User: The target is the bacterial small ribosomal subunit protein bS6.

Target sequence: MNISEIREAISSQKTNQKRKYEIGFIVEPDETIVPKVVEKVEDIIKEHGGSVISESEMGRRKLAYPIKKNRKKYLEGIYKFVVFEGSHSTVENLDRLVKINDNIIRHVILKVSEQKNKRK

Starting minibinder: GAYEEQLENAPVMLEDEDGSHAGRVRVLERSATSIRIRIEADDRSIRAEVPREKVTVSPRIFHLDGDELIAYNRDAEYPLTIIPQ

A model of the two together, with the target as the first chain:
Amino acid sequence: MNISEIREAISSQKTNQKRKYEIGFIVEPDETIVPKVVEKVEDIIKEHGGSVISESEMGRRKLAYPIKKNRKKYLEGIYKFVVFEGSHSTVENLDRLVKINDNIIRHVILKVSEQKNKRK
Amino acid sequence: GAYEEQLENAPVMLEDEDGSHAGRVRVLERSATSIRIRIEADDRSIRAEVPREKVTVSPRIFHLDGDELIAYNRDAEYPLTIIPQ
């Protein structure tokens, strides 16, 4: 790790700056586990200095391509979105912890601009 | 449509064979009947065109399967025409 990386890590630790983000994630297509998975995502956000703003869903949908994860093949998934406010540390920990969740097929964290518009 | 102003700089999820990608929409131009956009995700840029009348919600997911591009939000979906580079 070079000096620039060390400085950036230290700077991120010193800032308490909050920004709005949105995590989109795809849950395995088992309606009975979806609430627990969403709760886990939200708990991670809260445990790492963030706060949940809103939730939305887009339902069960076909995936663009079949996805293999944990020796299972998924043709569909349940799409969930959570808008939250947090720091860089919030995002870094959320990304790491969601990546290893066995019930989350895919995810991406989006930086939401300071725009006033709510997305539908 | 009613949500055209929300397209510029909209954060979106681009789904393709390789995974889920953080993307952002740029409006390139508007005509009387259509809107031309660019979806920027990772190191990719996808140009596409959609009739203005079809922009009835702000898109949240773009599903890319070969040459097929479809926008989704809630219970609405609409195809877009990819413009070759």

Model: All structures and binding outcomes here are computational estimates, and none has been measured.

User: What happens with binder Tyr72 to Leu and Asn73 to Tyr, in the sixth strand?

Model: Predicted affinity decreases sharply. Tyr72 lies against the target's Met58 and Arg61, which suit a flat ring, while Asn73 only grazes Met58. The mutant cannot be placed confidently, and either the lost ring or the added bulk could be responsible. The starting design remains the incumbent.

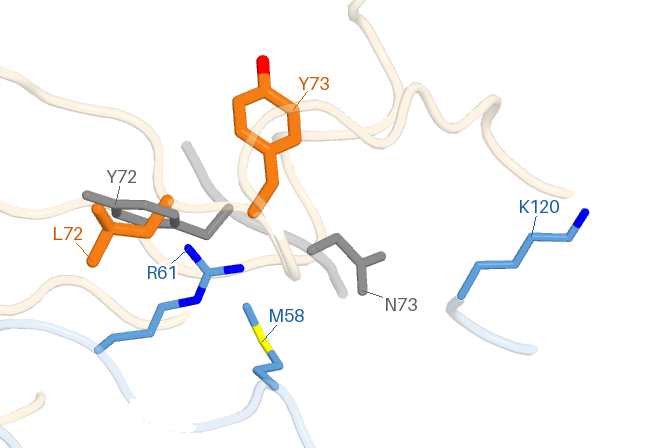
Tyr72 to Leu and Asn73 to Tyr, overlaid on the starting pose near target Met58 and Arg61, with old side chains gray, new ones orange and target residues blue. The close-ups each come from a single predicted structure, whose polar contacts are dashed; the text follows the consensus of the predictions, so the two can differ.

User: What about Asp18 to Leu, in a binder loop?

Model: It is predicted to be very harmful and is dropped. Asp18 hardly reaches target Arg106, so direct contact does not explain why the pose becomes uncertain. Aspartate often stabilizes turns, and it may shape this one so that its neighbors can bond to Arg106.

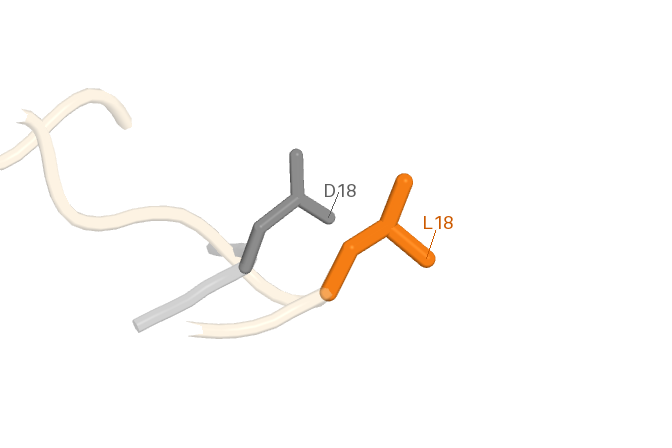
Asp18 to Leu, with no target residue near enough to be drawn.

User: And the loop mutations Glu17 to Asp and Arg74 to Ala?

Model: This mutant ranks far below the incumbent. Glu17 rests on target Tyr65 and hydrogen-bonds to target Arg106 through its backbone, while the backbone of Arg74 bonds to target Arg61. Both replacements are shorter, but no reliable pose emerges to show which matters.

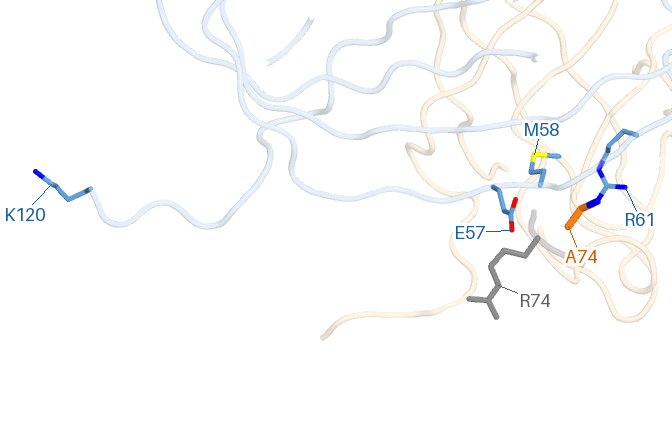
Arg74 to Ala, with target Glu57, Met58 and Arg61.

User: How does Arg74 to Leu fare alone?

Model: Predicted affinity decreases steeply, so arginine stays. Leucine could in principle make the same backbone bond to target Arg61, yet the binding mode is no longer clear. The long, polar side chain may help support the loop.

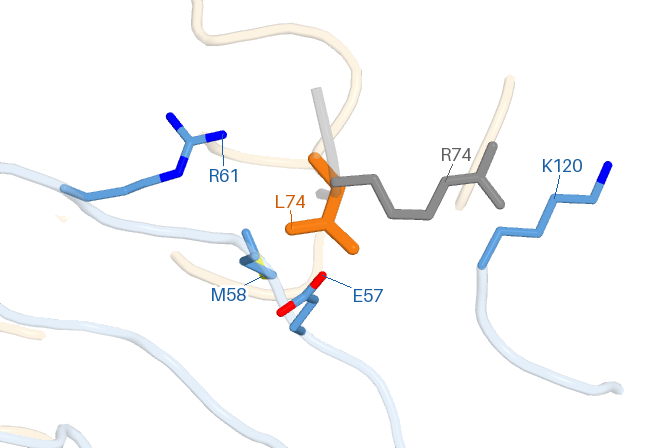
Arg74 to Leu, overlaid on the starting pose beside target Glu57, Met58 and Arg61.

User: What about Gly19 to Glu in the second strand, with Gly66 to Val in a loop?

Model: The pair ranks much lower and is discarded. Gly19 makes a backbone hydrogen bond to target Arg106, and Gly66 just brushes target Tyr65. The mutant has no dependable pose. Glycine permits backbone angles that other residues resist, so either mutation might introduce strain.

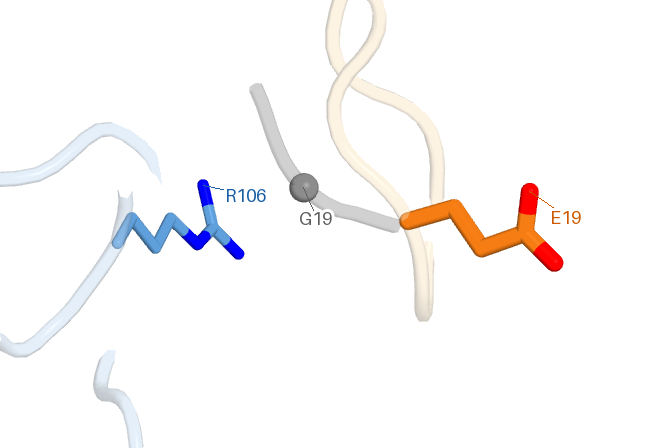
Gly19 to Glu, overlaid on the starting pose near target Arg106.

User: And Arg60 to Lys in the fifth strand, with Tyr72 to Phe?

Model: Predicted affinity increases, making this the new incumbent. Lys60 keeps the salt bridge to target Glu22 and the packing on Met58 and Phe81, though it gives up arginine's hydrogen bond to Ser56. Phe72 stays on target Arg61 but leaves Met58, and binder His63 gains a hydrogen bond to target Tyr79. Charge and ring are both preserved, but their contributions cannot be separated here.

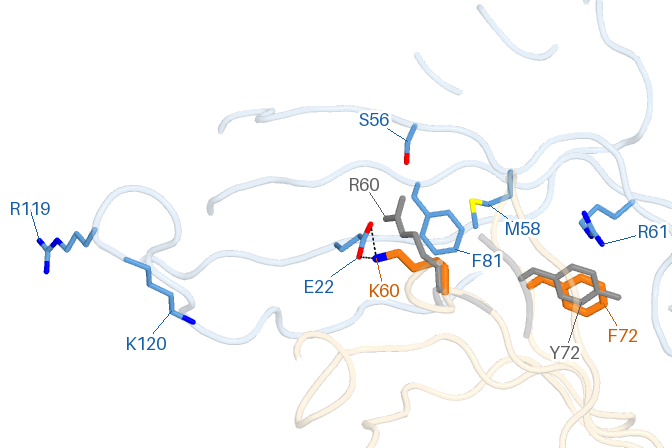
Arg60 to Lys and Tyr72 to Phe, with target Glu22, Ser56, Met58, Arg61 and Phe81.

User: What do Ile61 to Lys and His63 to Ser do in the fifth strand?

Model: Together they are predicted to be very harmful, and neither is kept. Binder Ile61 sits on the target's Met58, Tyr79 and Phe81, while His63 touches its Leu63 and Ala64 and bonds to Tyr79. The mutant's placement is uncertain. Lysine may put a charge on a greasy patch, and serine may be too short to reach.

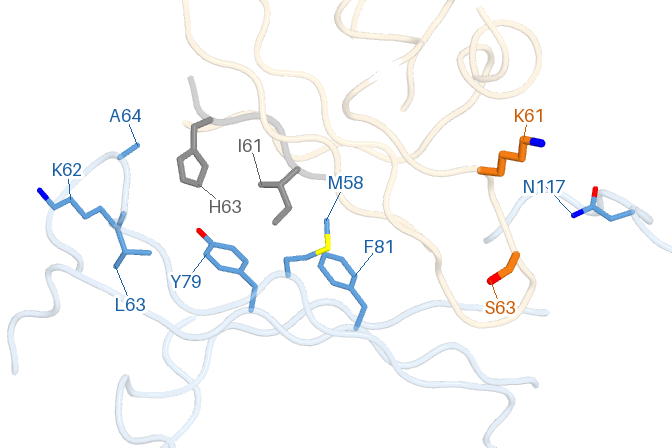
Ile61 to Lys and His63 to Ser, overlaid on the incumbent's pose near target Met58, Leu63, Ala64, Tyr79 and Phe81.

User: How about Pro11 to Leu, in the first strand?

Model: It is predicted to be helpful and joins the incumbent. Proline touches target Leu110, whereas leucine covers both Leu110 and Val112, a plausible gain from longer hydrophobic reach. Elsewhere, binder Met13 picks up target Gly24, and the backbone of binder Asn73 bonds to target Arg61.

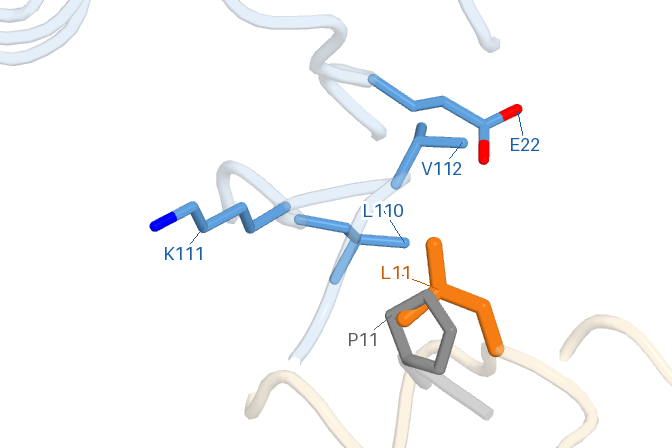
Pro11 to Leu, with target Leu110, Lys111 and Val112.

User: What if Lys60 goes back to Arg?

Model: The mutant ranks lower, so lysine stays. Both residues pair with target Glu22 and lie on Met58 and Phe81. However, the binder loses hydrogen bonds from Arg24, Gly66 and Asn73 to the target's Lys111, Tyr65 and Arg61, respectively. The bulkier arginine tip may shift how the binder sits.

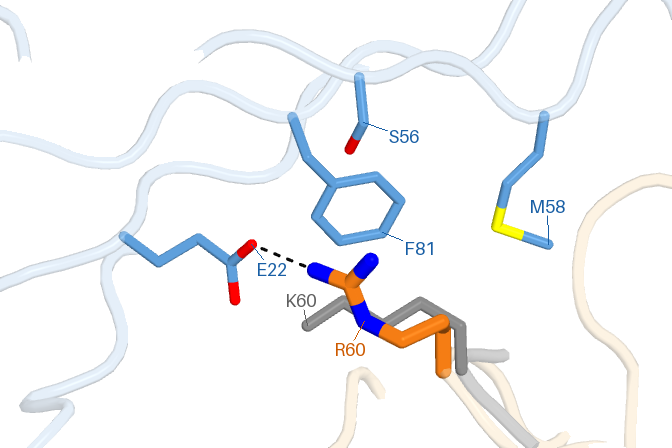
Lys60 to Arg, with target Glu22, Ser56, Met58 and Phe81.

User: And binder Arg24 to Glu, in the second strand?

Model: It is predicted to be harmless, ranking about level, and the incumbent is retained. Arg24 bonds to the backbone of target Lys111 and touches Glu114, while glutamate makes no lasting contact. Binder Leu11 also slips off target Leu110. Tolerance of a charge reversal suggests that this position contributes little.

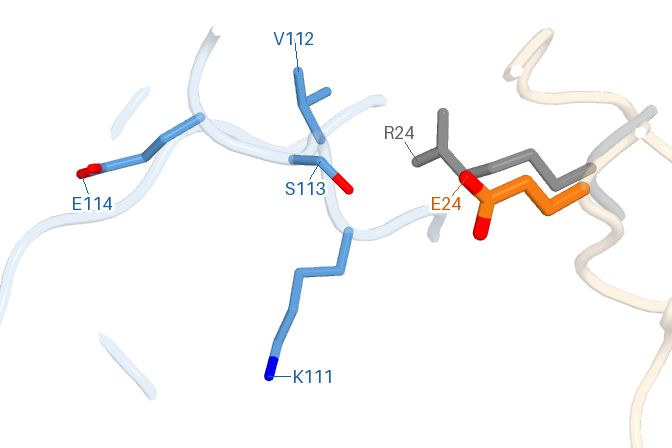
Arg24 to Glu, with target Lys111, Val112, Ser113 and Glu114.

User: What about Lys60 to Leu with Ile61 to Ala?

Model: Predicted affinity decreases greatly, and the incumbent stands. Leucine cannot form the salt bridge to target Glu22, and alanine offers little to cover the target's Met58, Tyr79 and Phe81. Either loss could explain why no convincing pose is found.

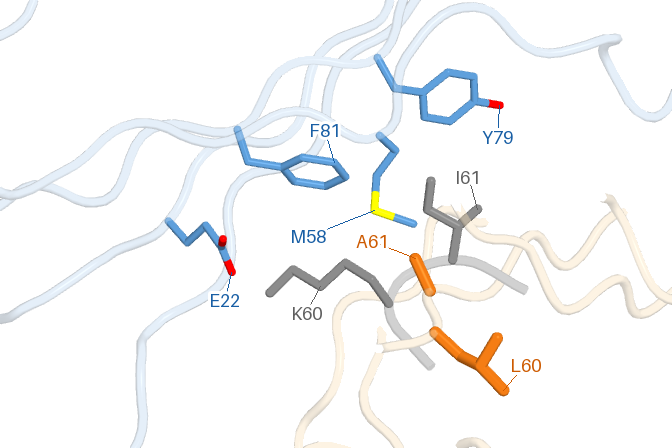
Lys60 to Leu and Ile61 to Ala, with target Glu22, Met58, Tyr79 and Phe81.

User: How do His63 to Gln and Asp65 to Asn fare in the fifth strand?

Model: This mutant ranks higher and becomes the incumbent. Gln63 keeps histidine's contact with target Ala64 and its hydrogen bond to Tyr79, trading packing on Leu63 for a bond to the Lys62 backbone. Asn65 still lies against and bonds to target Tyr65, and adds a bond to the Ala64 backbone. Amides both donate and accept hydrogen bonds, which probably suits this loop's exposed backbone, though the credit belongs to the pair.

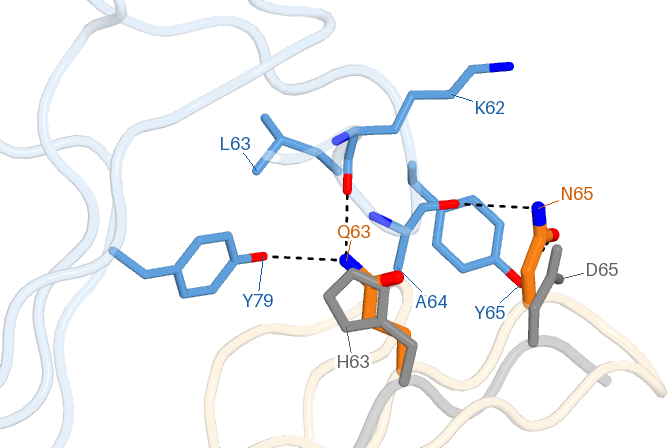
His63 to Gln and Asp65 to Asn, with target Lys62, Leu63, Ala64, Tyr65 and Tyr79.

User: What does Arg74 to Leu do in this background?

Model: Predicted affinity decreases, though less severely than before, and arginine stays. Either side chain rests on target Met58, while at a distance binder Leu11 loses target Leu110. The local contacts do not explain the preference.

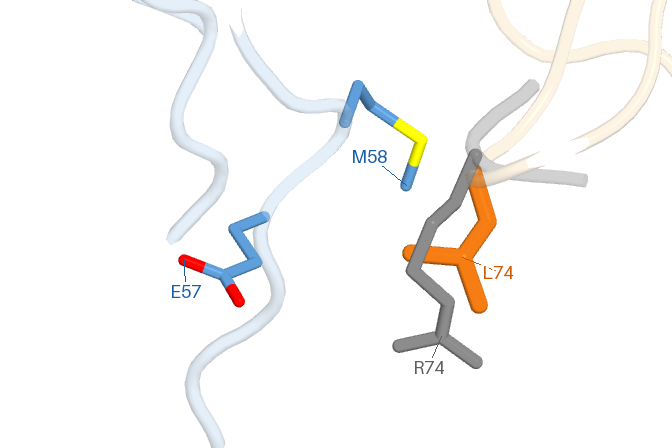
Arg74 to Leu, with target Glu57 and Met58.

User: And Leu11 to Val with Glu15 to Phe, in the first strand?

Model: The combination ranks far lower and is set aside. Valine holds target Leu110 but misses Val112. Glu15 touches and hydrogen-bonds to target Tyr79, whereas phenylalanine lies on Ile26 and Arg106. Binder Met13 loses target Ile26 and Tyr79, and binder Asp16 loses its backbone bond to Arg106, so the new ring may be displacing useful contacts.

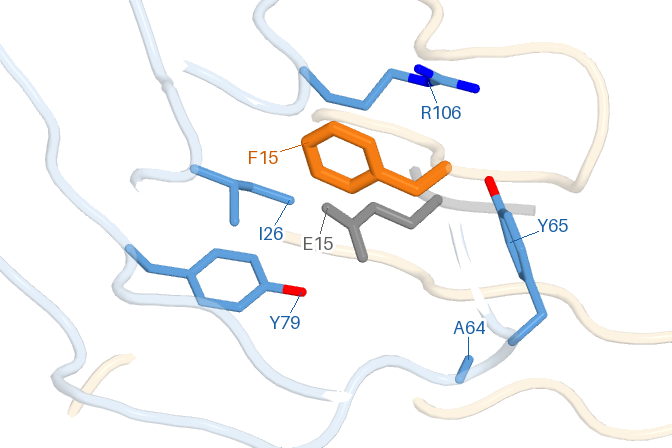
Glu15 to Phe, with target Ile26, Tyr65, Tyr79 and Arg106.

User: What about Leu11 to Pro with Ile61 to Tyr?

Model: These are predicted to be very harmful together, leaving the incumbent unchanged. Proline keeps only target Leu110. Tyrosine touches the same target Met58, Tyr79 and Phe81 as isoleucine, but binder Met13 loses Ile26 and Tyr79, and Asn65 loses its bond to the Ala64 backbone. The larger ring may prop the surfaces apart, adding to the cost of proline.

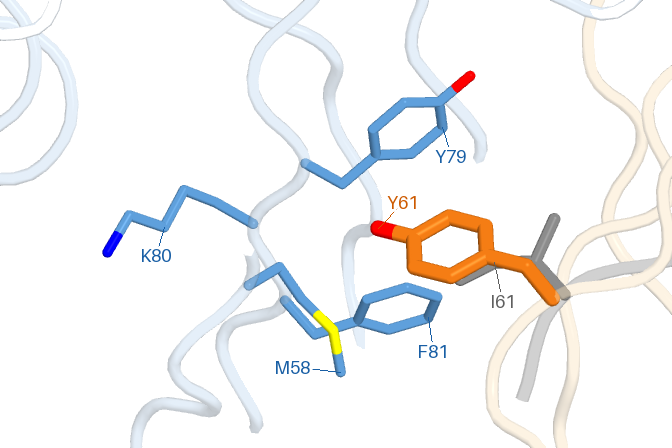
Ile61 to Tyr, with target Met58, Tyr79 and Phe81.

User: How about Met13 to Gln in the first strand, with Glu17 to Asn?

Model: There is a large decrease in predicted affinity, and both are rejected. Met13 nestles among the target's Ile26, Tyr79, Phe81 and Val108, where a polar amide would probably be costly to bury. Asparagine may also fall short of Glu17's contact with target Tyr65. With the pose uncertain, neither explanation can be confirmed.

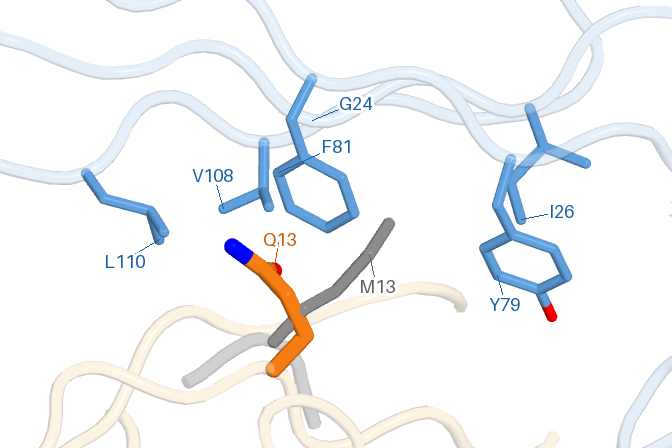
Met13 to Gln, overlaid on the incumbent's pose among target Ile26, Tyr79, Phe81 and Val108.

User: And Leu11 to Trp?

Model: Tryptophan ranks lower, so leucine stays. The ring lies on target Lys111 instead of Leu110 and Val112, which suggests that it is too large for the spot leucine occupies.

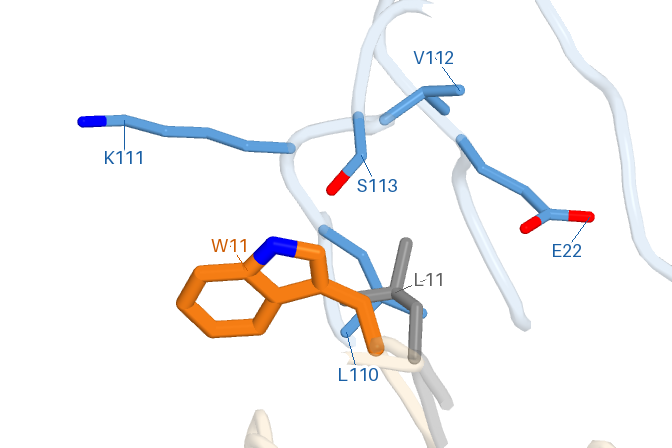
Leu11 to Trp, with target Leu110, Lys111 and Val112.

User: What about Met13 to Trp with Gly19 to Asp?

Model: The mutant ranks far lower and is not kept. Tryptophan retains methionine's partners and adds target Gly24 and Phe25, while Asp19 preserves the backbone bond to target Arg106. Yet binder Leu11 loses target Leu110 and Val112, and binder Ser20 loses Val108. The ring may lift the first strand, or aspartate may distort the neighboring turn.

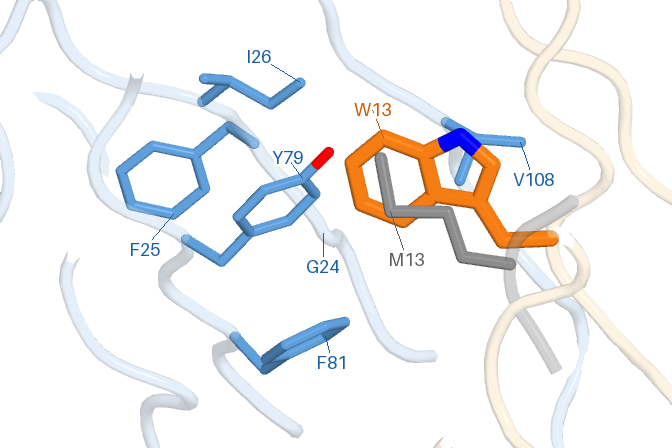
Met13 to Trp, with target Gly24, Phe25, Ile26, Tyr79, Phe81 and Val108.

User: Which design is best overall?

Model: The incumbent carrying Pro11 to Leu, Arg60 to Lys, His63 to Gln, Asp65 to Asn and Tyr72 to Phe. It ranks far higher than the start, and its interface is predicted with confidence.

Final sequence: GAYEEQLENALVMLEDEDGSHAGRVRVLERSATSIRIRIEADDRSIRAEVPREKVTVSPKIFQLNGDELIAFNRDAEYPLTIIPQ

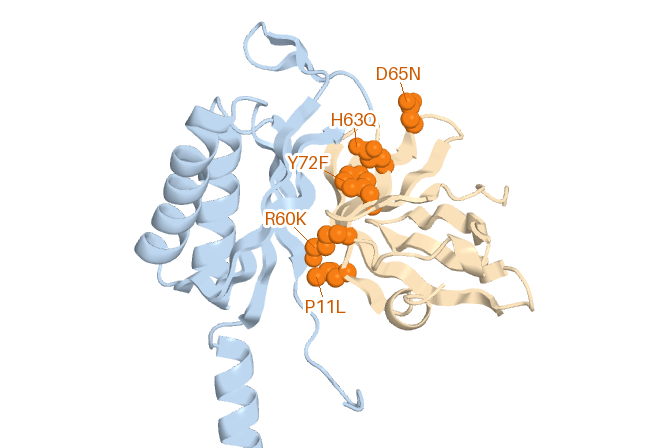
The final complex, with the target pale blue, the binder pale orange and the mutated side chains as orange spheres.

User: What does this target want from a binder?

Model: The predictions favor medium-sized hydrophobic side chains on the target's strands: binder Met13 and Ile61 over Ile26, Met58, Tyr79, Phe81 and Val108, and binder Leu11 on Leu110 and Val112. Beside these, they favor Lys60 against target Glu22, Phe72 on target Arg61 and Tyr79, and the amides Gln63 and Asn65 along the target's Lys62 to Tyr65 stretch.

The best model also keeps backbone bonds from binder Asp16, Glu17 and Gly19 to target Arg106, and a salt bridge from binder Glu77 to target Arg61. Binder position 24 looks tolerant, whereas Asp18 and Arg74 appear to matter beyond their contacts.

The predictions argue against disturbing the binder's turn around Asp18, putting large rings at positions 11, 13, 15 or 61, or placing polar or tiny side chains on the hydrophobic patch, although much of that evidence comes from paired mutations.